# Designing a nanobody against FlbT

The target is the flagellar biosynthesis repressor FlbT from Alphaproteobacteria.

Target sequence: MQIHLKRGEKIYLNGAVVRVDRRTSLEFLNDVDFLLENHVIQAEEANTPLKQLYFVVQTMLIDPANSGITLELFKHLLCRTSDALDSRELLTALEGASRKVSEGRYFDALRLLRGAFGLEKQLMEARGANEGMAS

Starting nanobody, with each chain numbered sequentially: QVQLVESGGGLVQPGGSLRLSCAASGFTFSDHMMIWVRQAPGKGPEWIAYIDNDGSGTRDDSTKGRFTISRDNAKNTLYLQMTSLKPEDTALYYCARLKSYNDDDYYRGPGTQVTVSS

This is the structural model for those sequences.
Amino acid sequence: MQIHLKRGEKIYLNGAVVRVDRRTSLEFLNDVDFLLENHVIQAEEANTPLKQLYFVVQTMLIDPANSGITLELFKHLLCRTSDALDSRELLTALEGASRKVSEGRYFDALRLLRGAFGLEKQLMEARGANEGMAS
Amino acid sequence: QVQLVESGGGLVQPGGSLRLSCAASGFTFSDHMMIWVRQAPGKGPEWIAYIDNDGSGTRDDSTKGRFTISRDNAKNTLYLQMTSLKPEDTALYYCARLKSYNDDDYYRGPGTQVTVSS
């Protein structure tokens, strides 16, 4: 897998935070968990169910020493989020992310969740419009 | 500089109630998801409840709806309302803030002891 970093961009890789001083390409020759700076969400951004799940999986990657606590939180958030959804596409993404988390493949789980942010936004906007009309 | 300080623990009879508080300082409390964790003697830490930054939350199934998490962002305070307490709820309870990408450490308080005994 090949990764492109802008000058000054950071990557979390295997317990290290690495910054490049110029535009750089990295090729991973084997499977690794990593986190790109432009894929990081901050605490204040975790304001939707999927972004909360994303933040928890991100935490499992960056703080493995406390992964037992964060895994239990992930399982309960996943269950709560799945129970509240009618979208088959979102439920498929959540199931896939759950499977990747159980395999310790946190980067793949994050990718699946991130790919579903757009649909979550659309569904939340549609729900908000309906609730506004009902009140 | 980040500080979390719990209070409200103590000795309580089975079936009793307690309200735990967690005072936060040194960060923008309203930007963070917060959690309650407990650790019983001889056991690992157990997640109990979380709350998002705007006040929606959940709890672990083992509490069976007996615990309710809440927050007051104006007072920088996190709460855990505990009811129908059982001896198995005996533990050190602490609040925590999940580690973010730029954080140096996992931030938790020193905890407050809850003891449920006849």

All structures and binding effects here are computed predictions, not experimental findings.

## Step 1: Tyr50Arg, Asn53Tyr and Lys99Asp

With Tyr50Arg and Asn53Tyr in CDR2 and Lys99Asp in CDR3, computed binding goes down sharply. Originally, Tyr50 rests against the target's Leu73 and Leu77, Asn53 grazes the surface, and Lys99 lies against the target's Asp63. The variant has no reliable pose, so explanations are tentative: arginine may suit the leucines poorly, and aspartate may repel Asp63. The starting nanobody remains the working design.

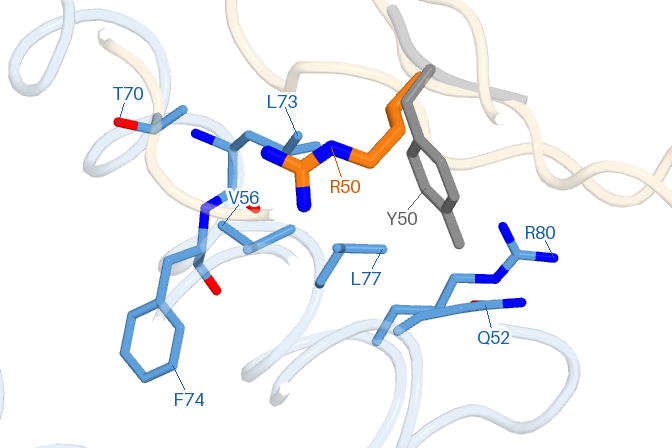
Tyr50Arg overlaid on the earlier pose, with the old side chain gray, the new one orange, and target residues, including Leu73 and Leu77, blue. Each close-up shows one of several predicted models, with close polar atoms joined by dashes; some don't hold up in repeat predictions, and the text doesn't count them.

## Step 2: Asp54Gly and Gly57Tyr

Asp54Gly and Gly57Tyr, both in CDR2, improve the modelled interface. Position 54 makes no lasting contact either way. Gly57's backbone hydrogen bond to the target's Arg80 gives way to tyrosine packing against that arginine and nearby His76.

The binder's Asp52 also gains a salt bridge to Arg80, its Tyr50 hydrogen-bonds to His76, and its Ile35 meets the target's Leu73, suggesting a closer fit along this helix. Both changes enter the working design.

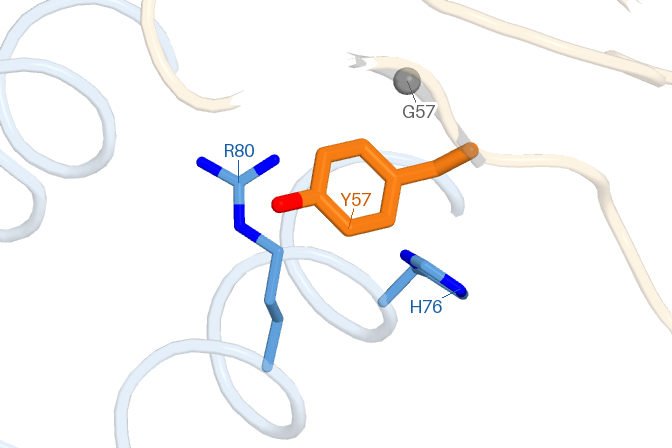
Gly57Tyr beside the target's His76 and Arg80, with the old binder overlaid on the new pose.

## Step 3: Lys99Ile and Tyr101Trp

Computed binding goes down when CDR3 takes Lys99Ile and Tyr101Trp. Ile99 keeps the backbone hydrogen bond to the target's Thr59 and still touches its Asp63. Trp101 reaches beyond the target's Val40 to Lys10, Glu37 and Ile62. Contacts alone do not explain the decline, though losing a positive charge near Asp63 might. Neither change is kept.

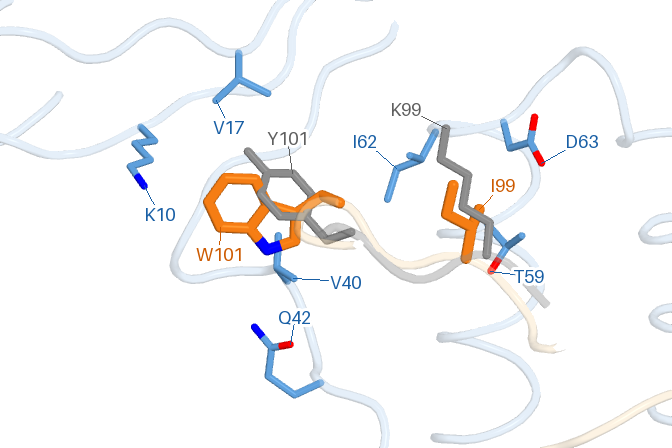
Lys99Ile and Tyr101Trp with the target's Lys10, Val40, Thr59 and Asp63.

## Step 4: Tyr50Trp and Lys99Leu

The modelled interface deteriorates severely under Tyr50Trp and Lys99Leu, and both are discarded. Tyr50 packs along the target helix and hydrogen-bonds to its His76 and Arg80. Tryptophan may be too bulky there, while leucine again removes the charge at binder position 99. Without a dependable pose for the variant, both ideas remain conjecture.

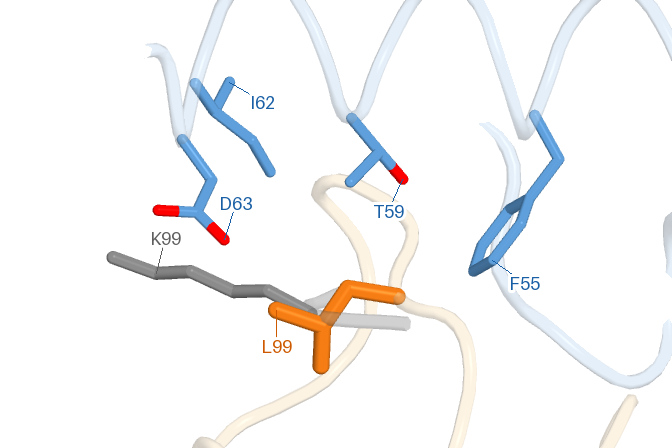
Lys99Leu overlaid on the earlier pose, near the target's Thr59, Ile62 and Asp63.

## Step 5: Tyr50Thr, Asp52Phe and Tyr107Lys

Tyr50Thr and Asp52Phe in CDR2, with Tyr107Lys in CDR3, send computed binding up. Of tyrosine's target partners, the smaller Thr50 retains only Leu73. Phe52 gives up the salt bridge, stays against the target's Gln52 and takes over contact with its Leu77. Position 107 stays out of contact.

Elsewhere, the binder's Met33, Trp47 and Leu98 gain contacts with the target's Phe55, Ile69 and Thr70, respectively, while the binder's Ile35 and Tyr57 lose packing. A small side chain beside a hydrophobic ring plausibly fits these leucines better, although no change is tested alone. All three are carried forward.

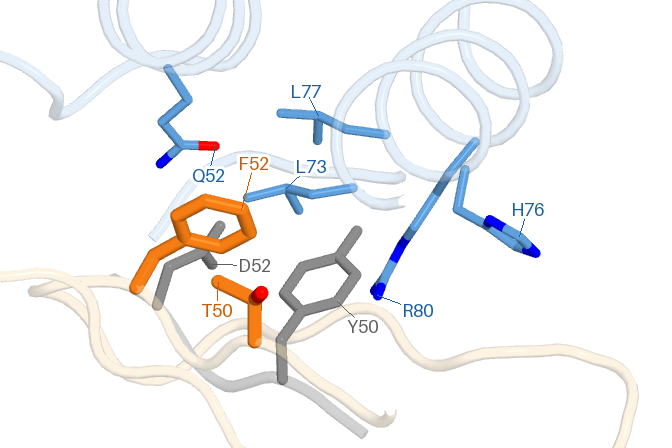
Tyr50Thr and Asp52Phe with the target's Gln52, Leu73, Leu77 and Arg80.

## Step 6: Phe52Tyr and Asn53Asp

After Phe52Tyr and Asn53Asp, computed binding drops steeply. Tyr52 loses the target's Leu77, and Asp53 loses asparagine's hydrogen bond to the target backbone at Ala43. The pose shifts, costing framework and CDR3 contacts too. The added hydroxyl may be unwelcome near leucine, and aspartate's side chain cannot donate a hydrogen bond as asparagine's can. The working design stands.

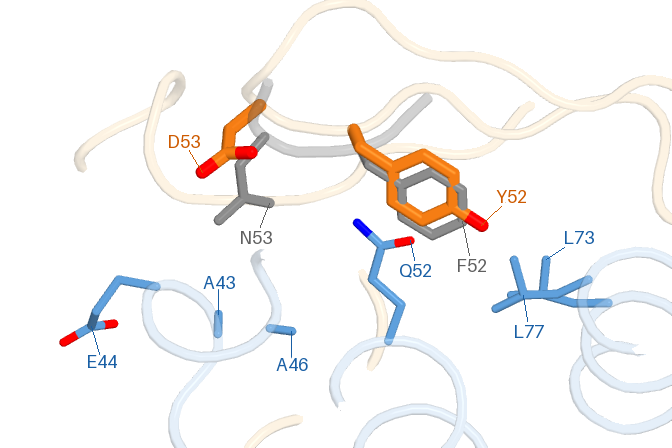
Phe52Tyr and Asn53Asp near the target's Ala43, Gln52 and Leu77.

## Step 7: Lys99Phe and Tyr106Phe

With Lys99Phe and Tyr106Phe in CDR3, the modelled interface deteriorates. Phe99 still touches the target's Ile62 and Asp63 but loses the backbone hydrogen bond to its Thr59. Phe106 preserves packing against the target's Asn66, and the binder's Tyr101 picks up the target's Gln42. Position 99, stripped of both bond and charge, seems the likelier cause. Both changes are dropped.

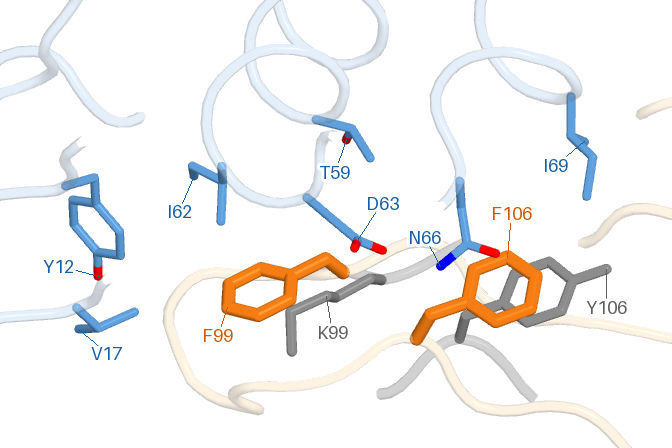
Lys99Phe and Tyr106Phe with the target's Thr59, Ile62, Asp63 and Asn66.

## Step 8: Thr50Leu and Ser100Ile

Thr50Leu and Ser100Ile bring computed binding far down and are rejected. Leu50 touches the target's Leu73 as threonine does, and position 100 in CDR3 only skims the surface before and after. Although the binder's Tyr57 gains contacts, its Phe52 leaves the target's Leu77, and CDR1 loses packing against the target's Ala43 and Glu44. The extra bulk may disturb how neighbouring loops sit.

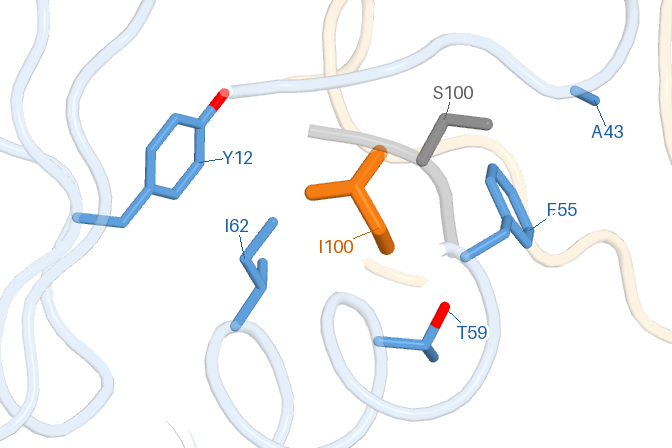
Ser100Ile near the target's Ala43, Phe55 and Ile62.

## Step 9: Gly54Ser and Tyr106His

Computed binding goes down with Gly54Ser and Tyr106His. Position 54 still has no stable partner, whereas His106 only brushes the target's Asp63 and Asn66, replacing tyrosine's firmer packing against Asn66. The smaller, more polar ring probably covers this target loop less well. Neither change is retained.

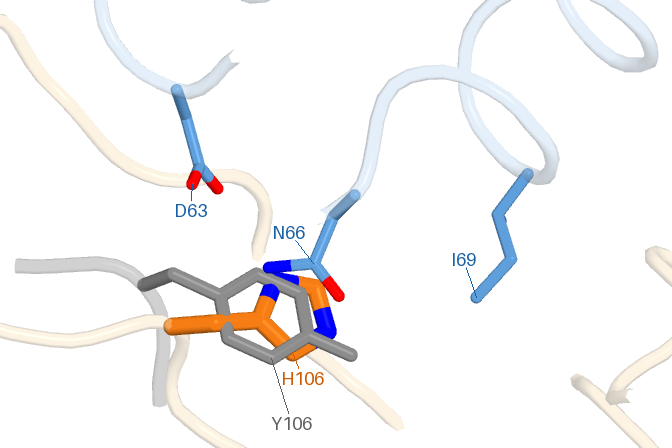
Tyr106His beside the target's Asp63, Asn66 and Ile69.

## Step 10: Tyr101Phe and Tyr106Phe

Tyr101Phe and Tyr106Phe leave computed binding essentially unchanged, so the working design stays. Phe101 keeps the target's Tyr12 and Val40 and adds its Val17 and Leu35, while Phe106 still meets the target's Asn66. Unless opposing effects cancel, neither hydroxyl matters much, which strengthens the suspicion against Lys99Phe in step 7.

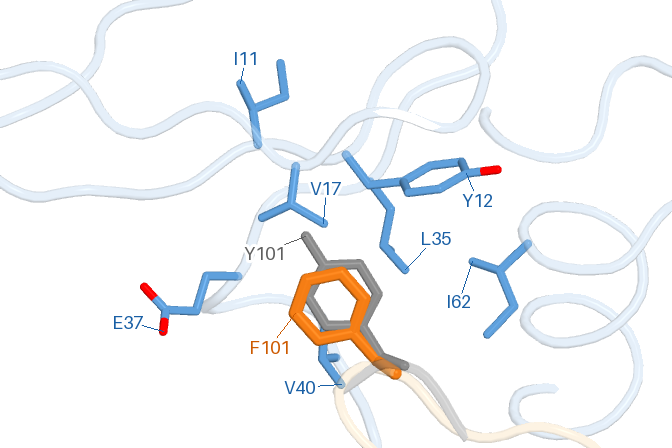
Tyr101Phe among the target's Tyr12, Val17, Leu35 and Val40.

## Step 11: Thr50Ile and Ser56Met

The modelled interface deteriorates when CDR2 receives Thr50Ile and Ser56Met. Ile50 keeps the target's Leu73, but Met56 loses serine's faint touch on the target's Gln52. The binder's Asn53 and Tyr57 gain hydrogen bonds, while its Asp31, His32 and Trp47 lose packing. The CDR1 losses echo step 8, hinting that this arrangement prefers a small residue at 50. The pair is set aside.

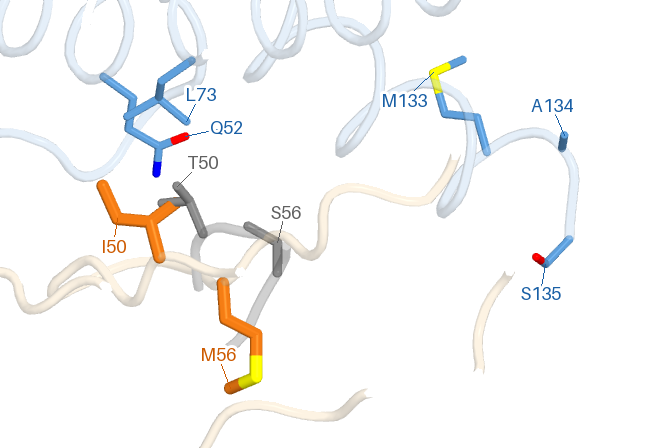
Thr50Ile and Ser56Met with the target's Gln52 and Leu73.

## Step 12: Asn53Glu, Gly54Arg and Thr58Ile

Computed binding holds roughly level with Asn53Glu, Gly54Arg and Thr58Ile in CDR2. Ile58 turns glancing contacts into packing along the target's Leu73, His76, Leu77 and Arg80. However, Glu53 loses the hydrogen bond to the target's Ala43, Arg54 finds no steady partner, and CDR3 sheds some packing. Gains and losses may balance, and nothing is carried forward.

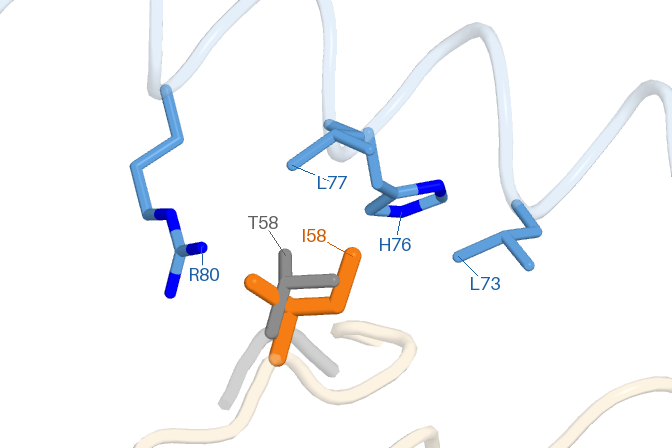
Thr58Ile beside the target's Leu73, His76, Leu77 and Arg80.

## Step 13: Asp31Pro and Leu98Gln

Asp31Pro in CDR1 and Leu98Gln in CDR3 make the modelled interface deteriorate greatly. Proline, which restricts the backbone and lacks an amide hydrogen, loses Asp31's main-chain hydrogen bond with the target's Glu44. Polar Gln98 keeps the target's Thr59 but loses its Phe55 and Thr70, and the binder's neighbouring Lys99 loses its backbone bond. Either change could be responsible, and neither is kept.

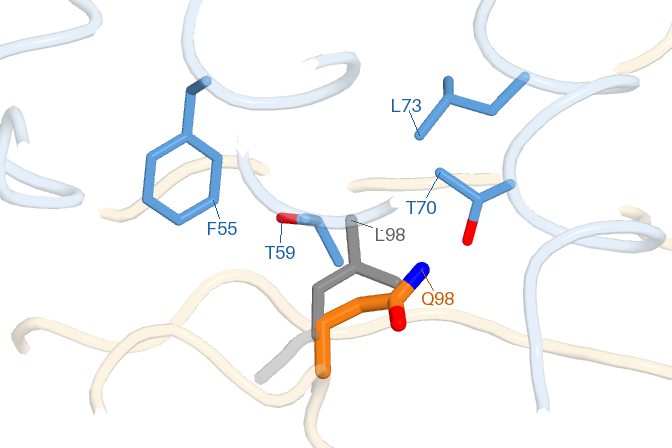
Leu98Gln near the target's Phe55, Thr59 and Thr70.

## Step 14: Gly54Asn and Tyr106Ser

With Gly54Asn and Tyr106Ser, computed binding goes down. Asn54 merely grazes the target's Asn47 and Gln52, and Ser106 loses contact with the target's Asn66. As in step 9, a larger ring seems useful for reaching that loop. The working design is unaltered.

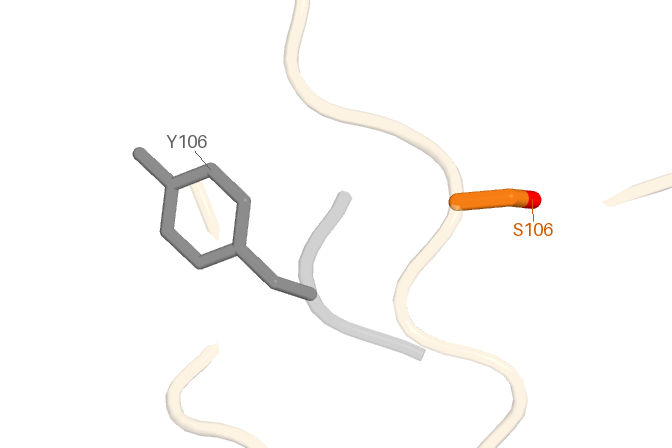
Tyr106Ser with the old binder overlaid on the new pose and no target residue near enough to draw.

## Step 15: Tyr101Trp and Asn102Pro

The modelled interface improves with Tyr101Trp and Asn102Pro in CDR3. Tyrosine touches the target's Tyr12 and Val40; tryptophan leaves Tyr12 but spreads across Lys10, Ile11, Val17, Leu35, Glu37 and Val40, and its backbone hydrogen-bonds to the target's Gln42. Pro102 brushes that glutamine, whereas asparagine has no lasting contact.

The broad indole ring appears to suit this largely hydrophobic patch. Its different fate in step 3 could reflect the loss of the binder's Lys99 there, or help from proline in shaping the loop here. Both changes join the working design.

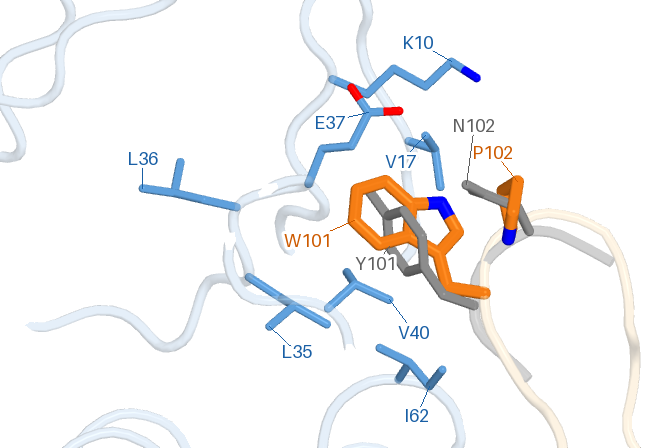
Tyr101Trp and Asn102Pro with the target's Lys10, Val17, Leu35, Glu37 and Val40.

## Step 16: Asp31Phe, Phe52Asp and Trp101Tyr

Together, Asp31Phe, Phe52Asp and Trp101Tyr drive computed binding sharply down. Phe31 removes a like-charge pairing with the target's Glu44 but also loses the backbone bond to it. Asp52 hydrogen-bonds to the target's Gln52 and abandons its Leu77, while Tyr101 contacts only the target's Gln42. Lost hydrophobic packing probably contributes, though the effects cannot be separated. All three are rejected.

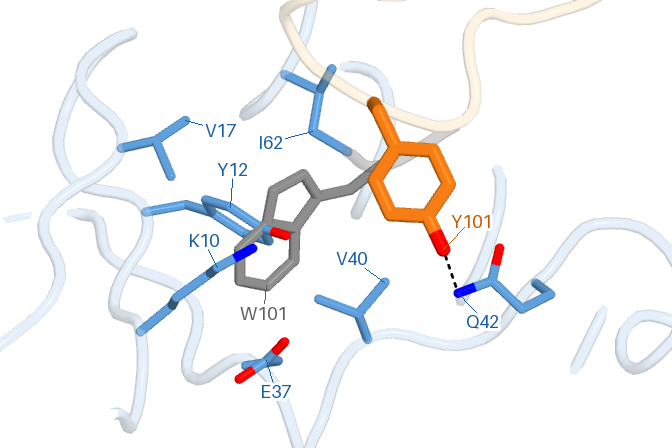
Trp101Tyr near the target's Lys10, Val17, Val40 and Gln42.

## Step 17: Phe52Asn and Arg59Asn

The modelled interface deteriorates severely with Phe52Asn and Arg59Asn in CDR2. Asn52 loses the target's Leu77 and only skims its Ala46 and Gln52, while position 59 remains marginal. CDR1 loses contacts with the target's Ala43 and Glu44, and the binder's Lys64 approaches the target's similarly charged Arg80. Removing the ring seems the likelier cause. Neither change is adopted.

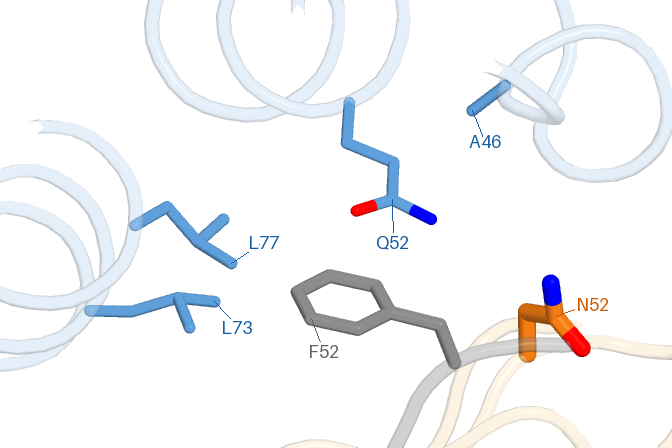
Phe52Asn with the target's Ala46, Gln52, Leu73 and Leu77.

## The resulting design

The best design is the working design from step 15, with computed binding far above the start. It carries Tyr50Thr, Asp52Phe, Asp54Gly, Gly57Tyr, Tyr101Trp, Asn102Pro and Tyr107Lys.

Final sequence: QVQLVESGGGLVQPGGSLRLSCAASGFTFSDHMMIWVRQAPGKGPEWIATIFNGGSYTRDDSTKGRFTISRDNAKNTLYLQMTSLKPEDTALYYCARLKSWPDDDYKRGPGTQVTVSS

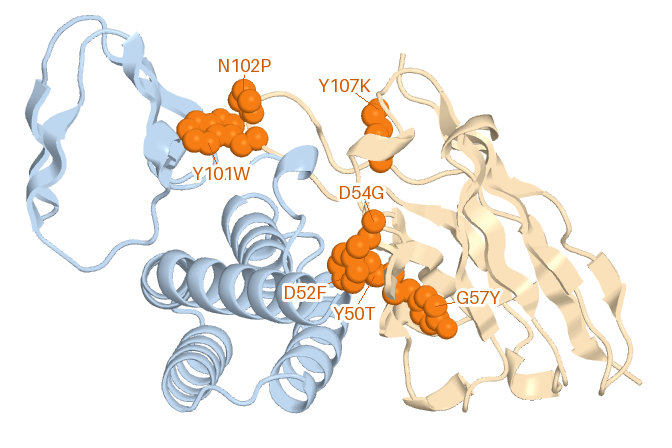
The final complex, with the target pale blue, the binder pale orange and side chains that differ from the start as orange spheres.

## What FlbT wants from a binder

Because changes come in groups, individual preferences are inferences. Against the target's Leu73 and Leu77, the predictions favor a small threonine at binder position 50 paired with phenylalanine at 52. The framework's Val37, Pro45 and Trp47 cover the target's Ile69 on the same helix.

In CDR3, they favor hydrophobic Leu98, positive Lys99 beside the target's Asp63, Trp101 followed by proline at the patch around the target's Val17 and Val40, and tyrosine or phenylalanine at 106. Hydrogen bonds involving backbone atoms link the binder's Asp31, Asn53, Tyr57, Lys99 and Trp101 to the target's Glu44, Ala43, Arg80, Thr59 and Gln42, respectively.

The predictions argue against enlarging binder position 50, putting polar groups at 52 or 98 in this arrangement, replacing Lys99, shrinking the ring at 106, or gaining local contacts at the expense of CDR1's hold on the target's Ala43 and Glu44.